# An antibody Fv against a Pyronemataceae acylphosphatase

The target was an acylphosphatase from the fungal family Pyronemataceae, possibly one domain of a longer protein. Its site comprised two helices and the adjoining loops and strands. All structures and outcomes described here were computed, and none was measured.

Target sequence: MVSALKRIHFTAHGGIVQGVYFRVHTVKAAEQLQLTGWVRNLPSGTAVEGEAQGPEDRLKEFLKAVDKGPPGSHVVRLDQKAIPLKESEEGFRKVKSYEQPPV

Starting Fv: VH: EVKLEESGGGLVQPGGSMKLSCATSGFTFSNYAMDWVRQSPEKGLEWVAEIFVSPLFTATYYAESVKGRFTISRDDSKRRVYLQMNTLRAEDTGIYYCTGIDMAEGYFEYWGQGTLVTVSA VL: DVVMTQTPLSLPVSLGNQASISCRSSQSLLLSNGINYLHWYLQKPGQSPKLLIYKASNRASGVPDRFSGSGSGTDFTLKISRVEAEDLGVYFCSQTLQHPYTFGSGTKLEIK

A model of the two together, with the target as the first chain:
């Protein structure tokens, strides 16, 4: 079954979401699901945000993985919203907290 | 009591293959990313590979110098880690340590005693 | 890759004196959660490395309080307030902020 291509902005609120392995876990989940996008720690120290693009069913699985996180993490709320598709995006990567995210 | 015990090292000719094994006990294996780190007089301590698992996937990372030649794996039911080394080169010579990172903490906490790998004609 | 530079490479010291070892990283090791992912290890002769200090300043279990770590970002220091014979060996700094994980070249602490 082929799902529609979607792009989302997501924010995972901790608990505990800014350990080194949270973003590592998030990137690997996106790669396994063949999604493109990015993830970064927010400067507040308590949230992680990013964008992900791919088939809607894979995005749902991705968000389940983010919500679960690696051992030692604790996600208390996961927000998402639909955003416009991005053309010609390759891979899924970590972005530094103070760097401008890819447009 | 935490134990990590490497085995499988020895002498091998360049181009050869070898498989290292690490038996572990005394910690919650599923909470750990497991790693191999090697040590030589020329390069000191050098991280080689890492593997961690989650319910949804298994992730591996490799040092650039070993990509395509080495494969890290783990058997969680046996609490063992493996390193398959193919196309060995002289620069792969060193003591190979099994170690791991509690993913909640993020540092190498426990180290085995090491197993010596010598790649020589 | 994050390059870790240790100084000095060899540190002769008299027993009972203070020793100080520097580690500098090519990028900040301070993450947005307020944690520096910089760690210190001691390798005694014939042994594997053992954790001394994690996250810049926290002593591992069983490590005497004469060992202390300090610093943040790119510059870190390990101090031994009163060197004992059991402290001899090679000290390594290590970063686990990002793959590939990297180590300093080591500082050999030896009796003067």
């Amino acid at each position: 079954m082929v799902s529609a291509l979607k792009r989302i902005h997501f924010t995972a609120h901790g608990g505990i979401v800014q350990g080194v392995y949270f973003r590592v876990h998030t990137v690997k989940a996106a790669e396994q699901l063949q999604l493109t996008g990015w993830v970064r720690n927010l400067p507040s120290g308590t949230a992680v945000e990013g964008e992900a693009q791919g088939p809607e069913d894979r995005l749902k699985e991705f968000l389940k993985a983010v919500d679960k996180g690696p051992p030692g993490s604790h996600v208390v709320r996961l927000d998402q919203k639909a955003i416009p598709l991005k053309e010609s995006e390759e891979g899924f990567r970590k972005v530094k907290s103070y760097e401008q995210p890819p447009v | 009591e935490v134990k990590l015990e490497e085995s499988g090292g020895g002498l091998v000719q360049p181009g050869g293959s070898m498989k290292l094994s690490c038996a572990t006990s005394g910690f919650t294996f599923s909470n750990y990313a497991m790693d191999w780190v090697r040590q030589s007089p020329e390069k000191g301590l050098e991280w080689v590979a890492e593997i961690f698992v989650s319910p949804l996937f298994t992730a591996t990372y490799y040092a650039e110098s070993v990509k395509g030649r080495f494969t890290i794996s783990r058997d969680d039911s046996k609490r063992r880690v493996y390193l398959q080394m193919n196309t060995l080169r002289a620069e792969d010579t060193g003591i190979y340590y099994c170690t791991g990172i509690d993913m909640a903490e993020g540092y190498f906490e426990y180290w085995g005693q090491g197993t010596l790998v010598t790649v020589s004609a | 890759d994050v390059v870790m530079t240790q100084t000095p490479l060899s540190l002769p010291v008299s027993l009972g004196n203070q020793a100080s070892i520097s580690c500098r990283s090519s990028q900040s090791l301070l993450l947005s959660n307020g944690i520096n992912y910089l760690h210190w290890y001691l390798q005694k002769p014939g042994q594997s490395p053992k954790l001394l200090i994690y996250k810049a300043s926290n002593r591992a279990s069983g490590v005497p309080d004469r060992f202390s770590g300090s610093g943040s970002g790119t510059d870190f220091t390990l101090k031994i307030s009163r060197v004992e014979a059991e402290d001899l060996g090679v000290y390594f700094c290590s970063q686990t902020l990002q793959h590939p994980y990297t180590f300093g070249s080591g500082t050999k602490l030896e009796i003067k």

Residues were numbered sequentially along each chain, without an antibody numbering scheme. Each mutant was made from and compared with the template, the best design up to that point.

In the starting model, target Tyr21 lay among heavy-chain Ala33, Glu50, Phe52, Ile101 and Met103 and light-chain Tyr101. CDR-H2 reached across both helices, while CDR-L1 met target Gln18, Val20 and Asn41.

## CDR-H2 along the target helices

Introduced into the binder, heavy-chain Phe57 to Ser sharply reduced predicted affinity. The phenyl ring had rested against target His25, Lys28, Ala29 and Gln32, and the mutant could not be placed reliably. Serine was probably too small and polar to cover this helical face.

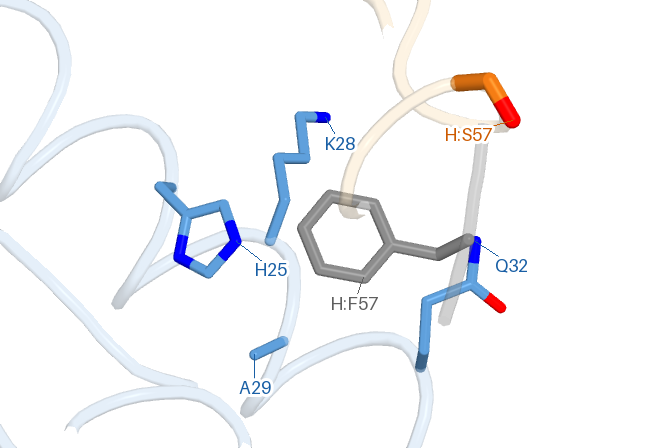
Heavy-chain Phe57 (gray) to Ser (orange), laid onto the template pose, with target His25, Lys28, Ala29 and Gln32 (blue). Each close-up shows one of several predicted models, with close polar atoms joined by dashes; the text counts only contacts that most of the models share.

Heavy-chain Thr58 to Asn was expected to weaken binding. Both residues hydrogen-bonded through their backbone to target Gln32, so the contacts did not explain the loss.

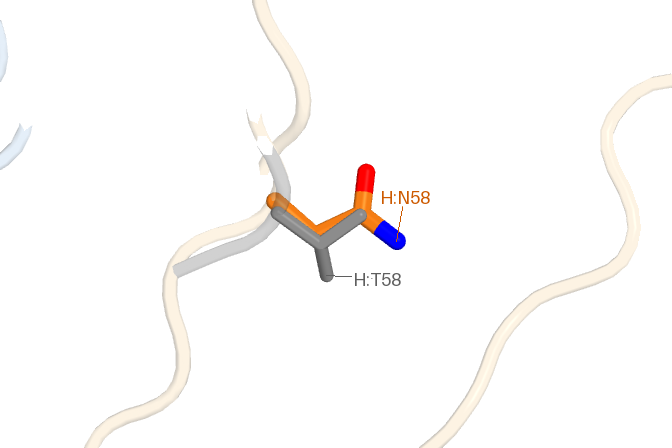
Heavy-chain Thr58 to Asn, with no target residue close enough to be drawn.

The mutant combining heavy-chain Thr58 to Ile and Ala104 to Val was predicted to be affinity-lowering. Ile58 lost the backbone bond and only grazed target Lys28 and Gln32. Val104 packed against target Gly72, which alanine had scarcely reached, and light-chain Ser32 gained a hydrogen bond to target Ser97. The lost bond may have outweighed these gains, but the mutations were not separated.

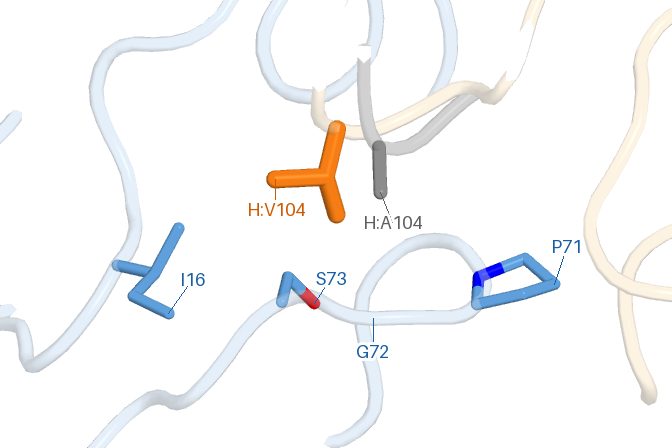
Heavy-chain Ala104 to Val beside target Pro71, Gly72 and Ser73.

Introduced together, heavy-chain Leu56 to Phe and Phe57 to Thr compromised the modelled affinity. Phe56 extended leucine's contact with target Ala65 to Lys64 and Lys68. Thr57 retained target Lys28, Ala29 and Gln32 but lost His25, which now hydrogen-bonded to heavy-chain Ser54; that serine also met target Pro70. Either a bulkier residue 56 or a more polar residue 57 could have been responsible.

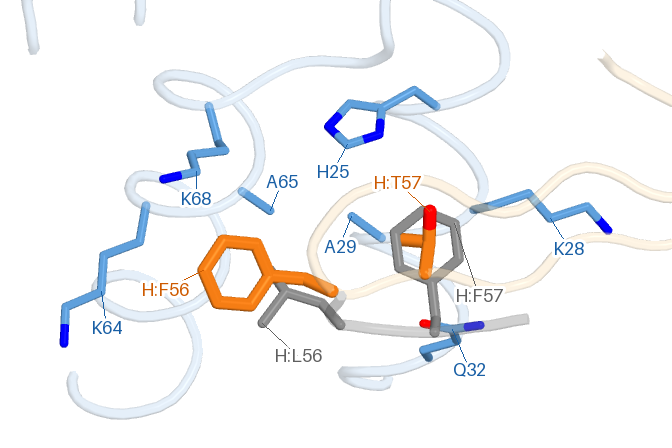
Heavy-chain Leu56 to Phe and Phe57 to Thr, with target His25, Lys28, Ala29, Gln32, Lys64, Ala65 and Lys68.

## CDR-L1 and the surroundings of target Tyr21

Light-chain Leu31 to Lys with Ser32 to Ala was expected to weaken binding greatly. Leu31 had packed against target Val20, and Ser32 had hydrogen-bonded to target Gln18 and Asn41. No dependable complex emerged. Alanine removed the hydroxyl and lysine brought positive charge near target Arg23, either of which might have been harmful.

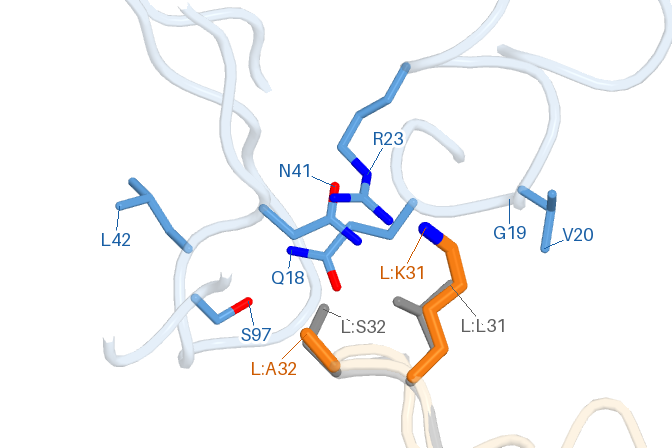
Light-chain Leu31 to Lys and Ser32 to Ala, laid onto the template pose near target Gln18, Val20, Arg23 and Asn41.

Heavy-chain Glu50 to Val with light-chain Leu31 to Glu was classed as affinity-lowering in the prediction. Glu31 exchanged the target Val20 contact for a salt bridge with Arg23 and a hydrogen bond to Asn41, and minor gains appeared elsewhere. However, Val50 lost glutamate's hydrogen bond and most of its contact with target Tyr21, and heavy-chain Ile101 no longer packed against that ring. Loosening around Tyr21 was a plausible cause, though not an isolated one.

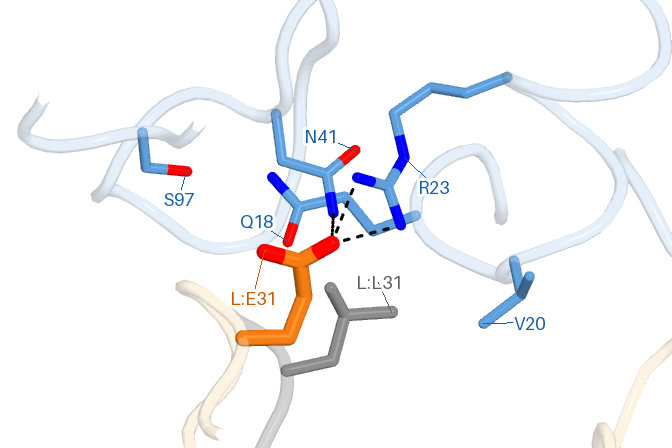
Light-chain Leu31 to Glu with target Gln18, Val20, Arg23 and Asn41.

Introduced as a pair, heavy-chain Ile101 to Trp and light-chain Tyr37 to Phe severely reduced predicted affinity. The original residues had lain against target Tyr21 and Val20, respectively, and the mutant's position was uncertain. The large indole may have crowded Tyr21, although light-chain residue 37 lost its hydroxyl at the same time.

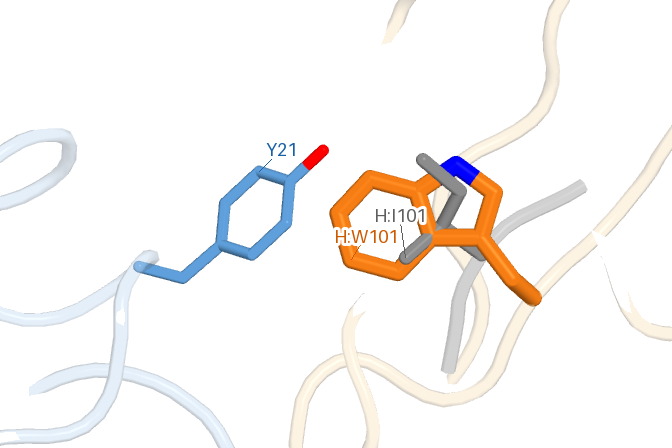
Heavy-chain Ile101 to Trp, laid onto the template pose beside target Tyr21.

Light-chain Ser32 to Thr was expected to strengthen binding, and this mutant became the template. Threonine kept serine's hydrogen bonds to target Gln18 and Asn41. With no new bond to account for the gain, the added methyl group may have steadied the hydroxyl or filled a little space.

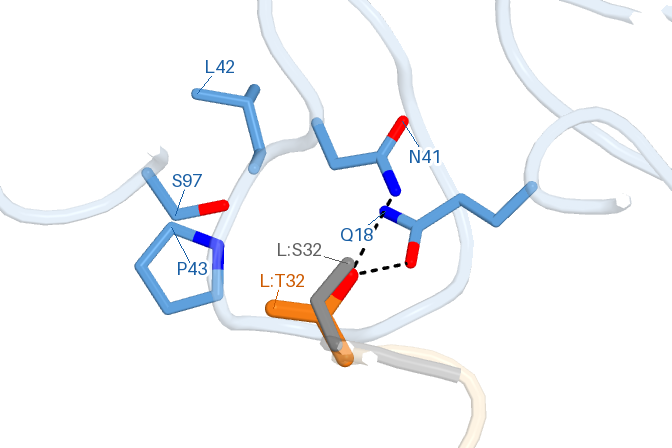
Light-chain Ser32 to Thr with target Gln18, Asn41, Leu42, Pro43 and Ser97.

## The CDR-H2 tip and the edge near target Arg23

Heavy-chain Leu56 to Ser was predicted to be strongly affinity-lowering. In the current template, leucine packed against target Ala29, whereas the serine mutant had no well-defined binding mode. A short polar side chain probably left this nonpolar patch between the helices uncovered.

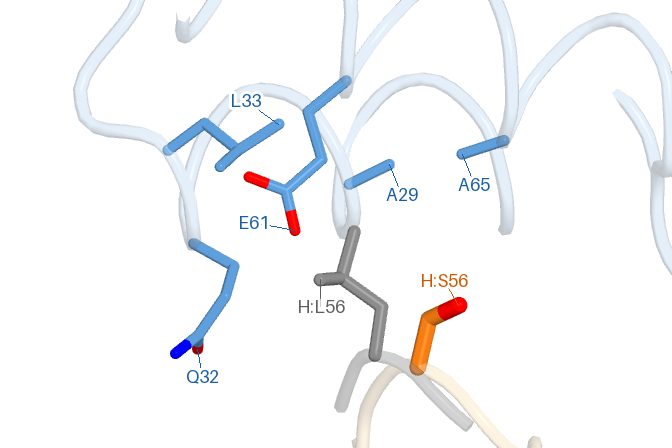
Heavy-chain Leu56 to Ser, laid onto the template pose near target Ala29, Gln32, Leu33 and Ala65.

Introduced into the binder, heavy-chain Phe57 to Val improved the computed affinity and was carried forward. Valine kept the ring's contacts with target His25 and Ala29, though not those with Lys28 and Gln32. Heavy-chain Phe52 now reached target His25, while Ser54 hydrogen-bonded to it and packed against Pro70. A compact hydrophobe may have let the loop settle closer while still covering the helix, which serine could not do. The Ser54 contacts had also appeared in the Thr57 double mutant, so they did not guarantee a gain.

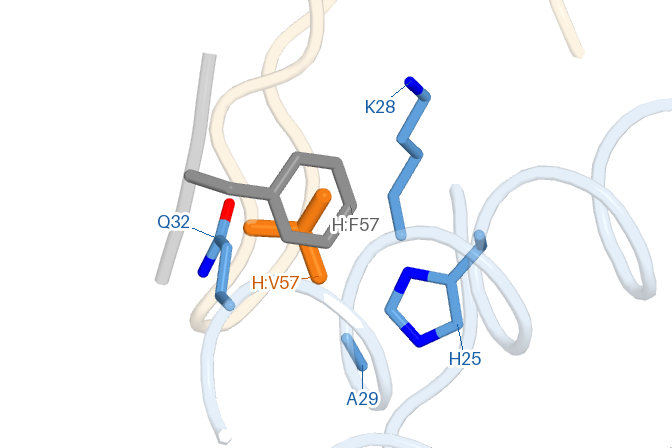
Heavy-chain Phe57 to Val with target His25, Lys28, Ala29 and Gln32.

Light-chain Leu31 to Asp was expected to leave binding about unchanged, and the template was retained. By this stage leucine only brushed target Gln18, Val20, Arg23 and Asn41. Aspartate formed a salt bridge with Arg23 and a hydrogen bond to Asn41, perhaps just repaying the cost of shedding its water. This tolerance of an acid suggested that heavy-chain Glu50 to Val had caused the loss in the earlier Glu31 mutant.

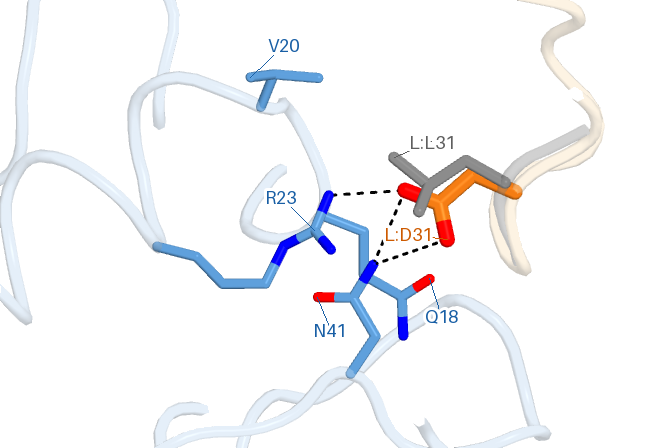
Light-chain Leu31 to Asp with target Gln18, Val20, Arg23 and Asn41.

## Heavy-chain contacts around the target's proline loop

The mutant carrying heavy-chain Ala59 to Asp and Met103 to Glu was classed as strongly affinity-lowering in the prediction. Ala59 had packed against target Lys28, and Met103 against target Tyr21 and Pro71. No reliable arrangement was found. Both mutations put charge into packing positions, and glutamate seemed especially ill-suited to the nonpolar rings, but their effects were not separable.

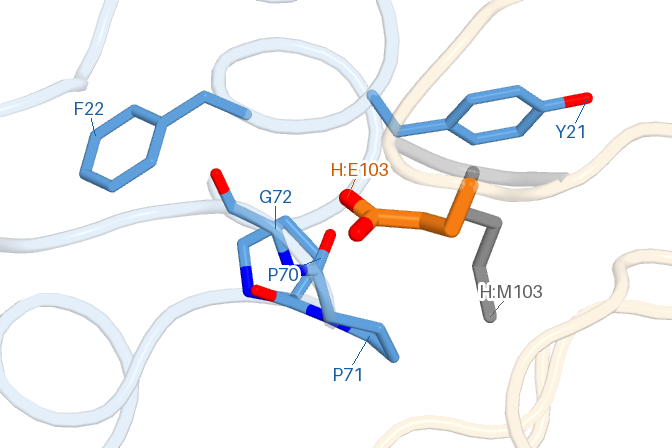
Heavy-chain Met103 to Glu, laid onto the template pose near target Tyr21, Phe22, Pro70 and Pro71.

Introduced alone, heavy-chain Met103 to Leu greatly compromised predicted affinity. Although leucine is also hydrophobic, the mutant could not be docked with confidence. The space between target Tyr21 and Pro71 apparently needed methionine's slender, flexible chain as well as its nonpolar character.

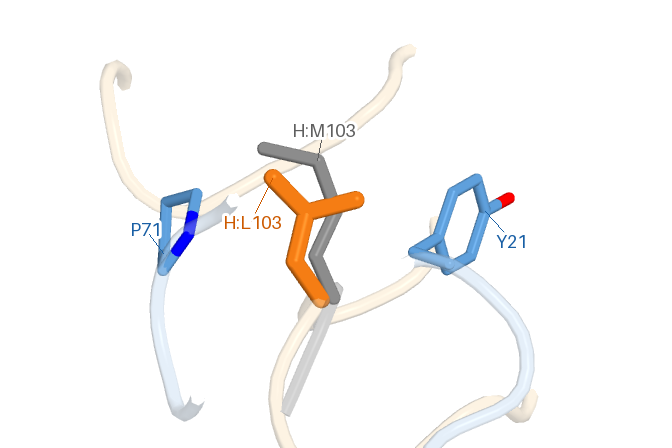
Heavy-chain Met103 to Leu, laid onto the template pose with target Tyr21 and Pro71.

Heavy-chain Ser54 to Asn was expected to weaken binding substantially. Serine had hydrogen-bonded to target His25 while lying against Pro70, and the mutant yielded no trustworthy structure of the complex. Asparagine can form hydrogen bonds too, but its amide was probably too large for this recess.

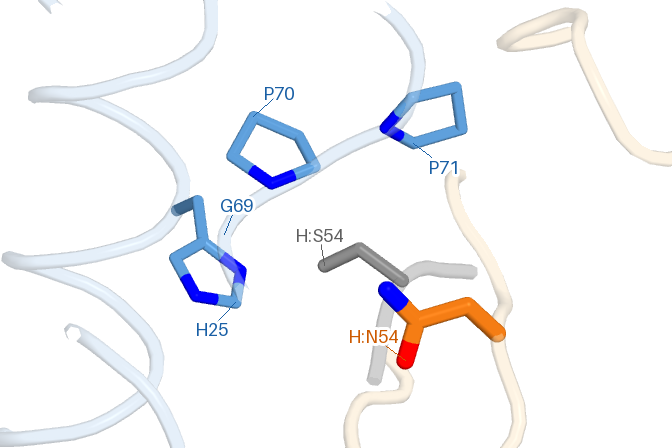
Heavy-chain Ser54 to Asn, laid onto the template pose near target His25, Gly69, Pro70 and Pro71.

Heavy-chain Pro55 to Leu was predicted to be markedly affinity-lowering. Proline had packed against target Lys68 and Gly69, whereas leucine met His25, Ala65 and Lys68. Heavy-chain Phe52 lost target His25, and heavy-chain Leu56 lost both its contact with target Lys64 and its backbone hydrogen bond to Gln32. These wider changes suggested that proline had held CDR-H2 in shape.

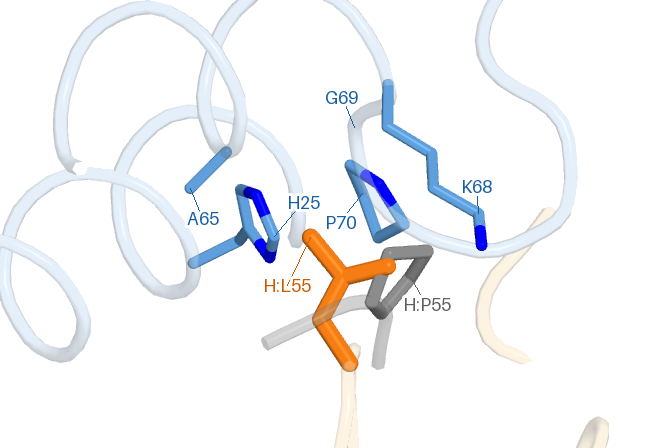
Heavy-chain Pro55 to Leu with target His25, Ala65, Lys68, Gly69 and Pro70.

## Light-chain contacts near target Val20, Tyr21 and Lys94

Introduced on its own, light-chain Tyr37 to Phe lowered the modelled affinity. Both rings packed against target Val20, so the contacts did not reveal what the hydroxyl contributed. The loss was smaller than with heavy-chain Trp101 also present, hinting that tryptophan had added its own penalty, although the templates differed.

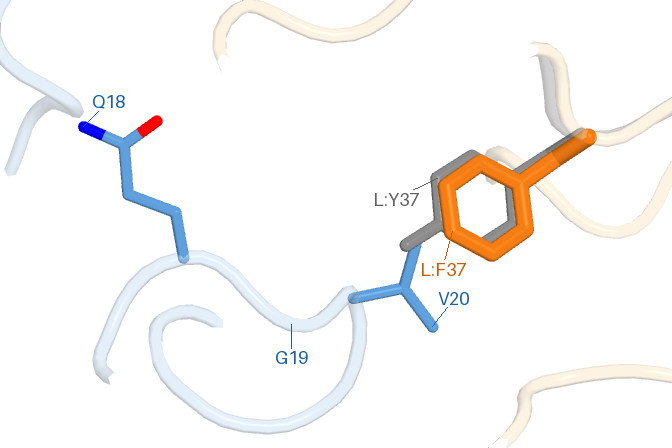
Light-chain Tyr37 to Phe with target Gln18, Gly19 and Val20.

Light-chain Gln98 to Glu with Tyr101 to Phe was expected to strengthen binding, and both mutations entered the template. Gln98 had made no lasting target contact, whereas Glu98 formed a salt bridge with target Lys94. Phe101 gave up tyrosine's hydrogen bond to target Tyr21 and only grazed it. The new charge pair was a plausible source of the gain, but neither mutation was tested alone.

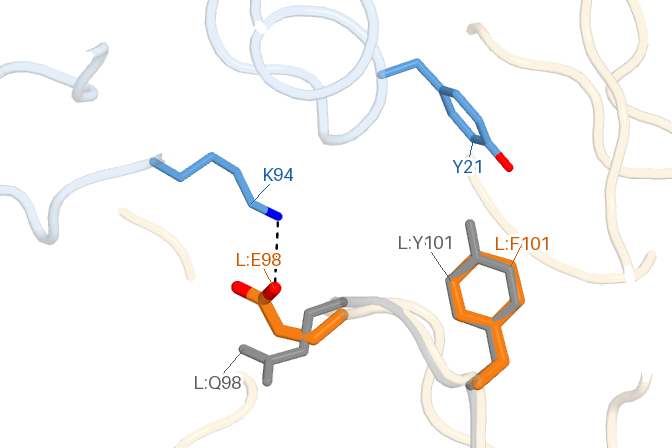
Light-chain Gln98 to Glu and Tyr101 to Phe with target Tyr21 and Lys94.

## The resulting interface

The best design carried heavy-chain Phe57 to Val and light-chain Ser32 to Thr, Gln98 to Glu and Tyr101 to Phe. It was predicted to bind far better than the starting Fv, with a confidently modelled interface.

Final Fv: VH: EVKLEESGGGLVQPGGSMKLSCATSGFTFSNYAMDWVRQSPEKGLEWVAEIFVSPLVTATYYAESVKGRFTISRDDSKRRVYLQMNTLRAEDTGIYYCTGIDMAEGYFEYWGQGTLVTVSA VL: DVVMTQTPLSLPVSLGNQASISCRSSQSLLLTNGINYLHWYLQKPGQSPKLLIYKASNRASGVPDRFSGSGSGTDFTLKISRVEAEDLGVYFCSQTLEHPFTFGSGTKLEIK

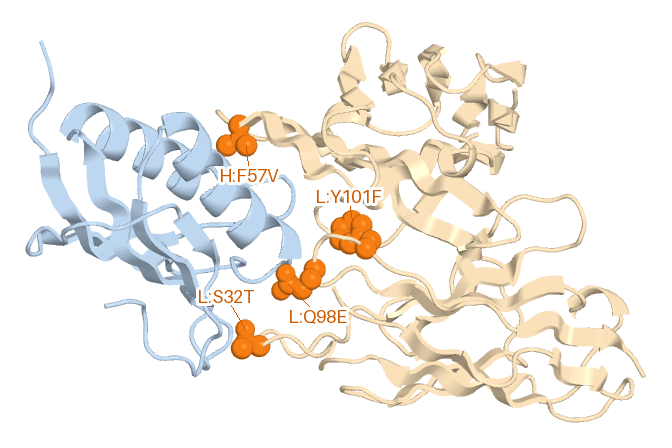
The final complex, with the target pale blue, the binder pale orange and side chains differing from the start as orange spheres.

The predictions favored enclosing target Tyr21 with heavy-chain Ala33, Phe52, Ile101 and Met103, and hydrogen-bonding it through heavy-chain Glu50. Along the helices, they favored a small hydroxyl at heavy-chain position 54, proline at 55, leucine at 56, a compact hydrophobe at 57 and threonine at 58. In the light chain, they favored Thr32 facing target Gln18 and Asn41, Tyr37 against target Val20 and, with Phe101 present, an acid at position 98 opposite target Lys94.

An acid facing target Arg23 brought no net predicted benefit. The clearest changes to avoid were serine at heavy-chain position 56 or 57, asparagine at 54, and leucine at 55 or 103. Bulk at heavy-chain position 101 and charge at 59 or 103 were also disfavored, though only in double mutants.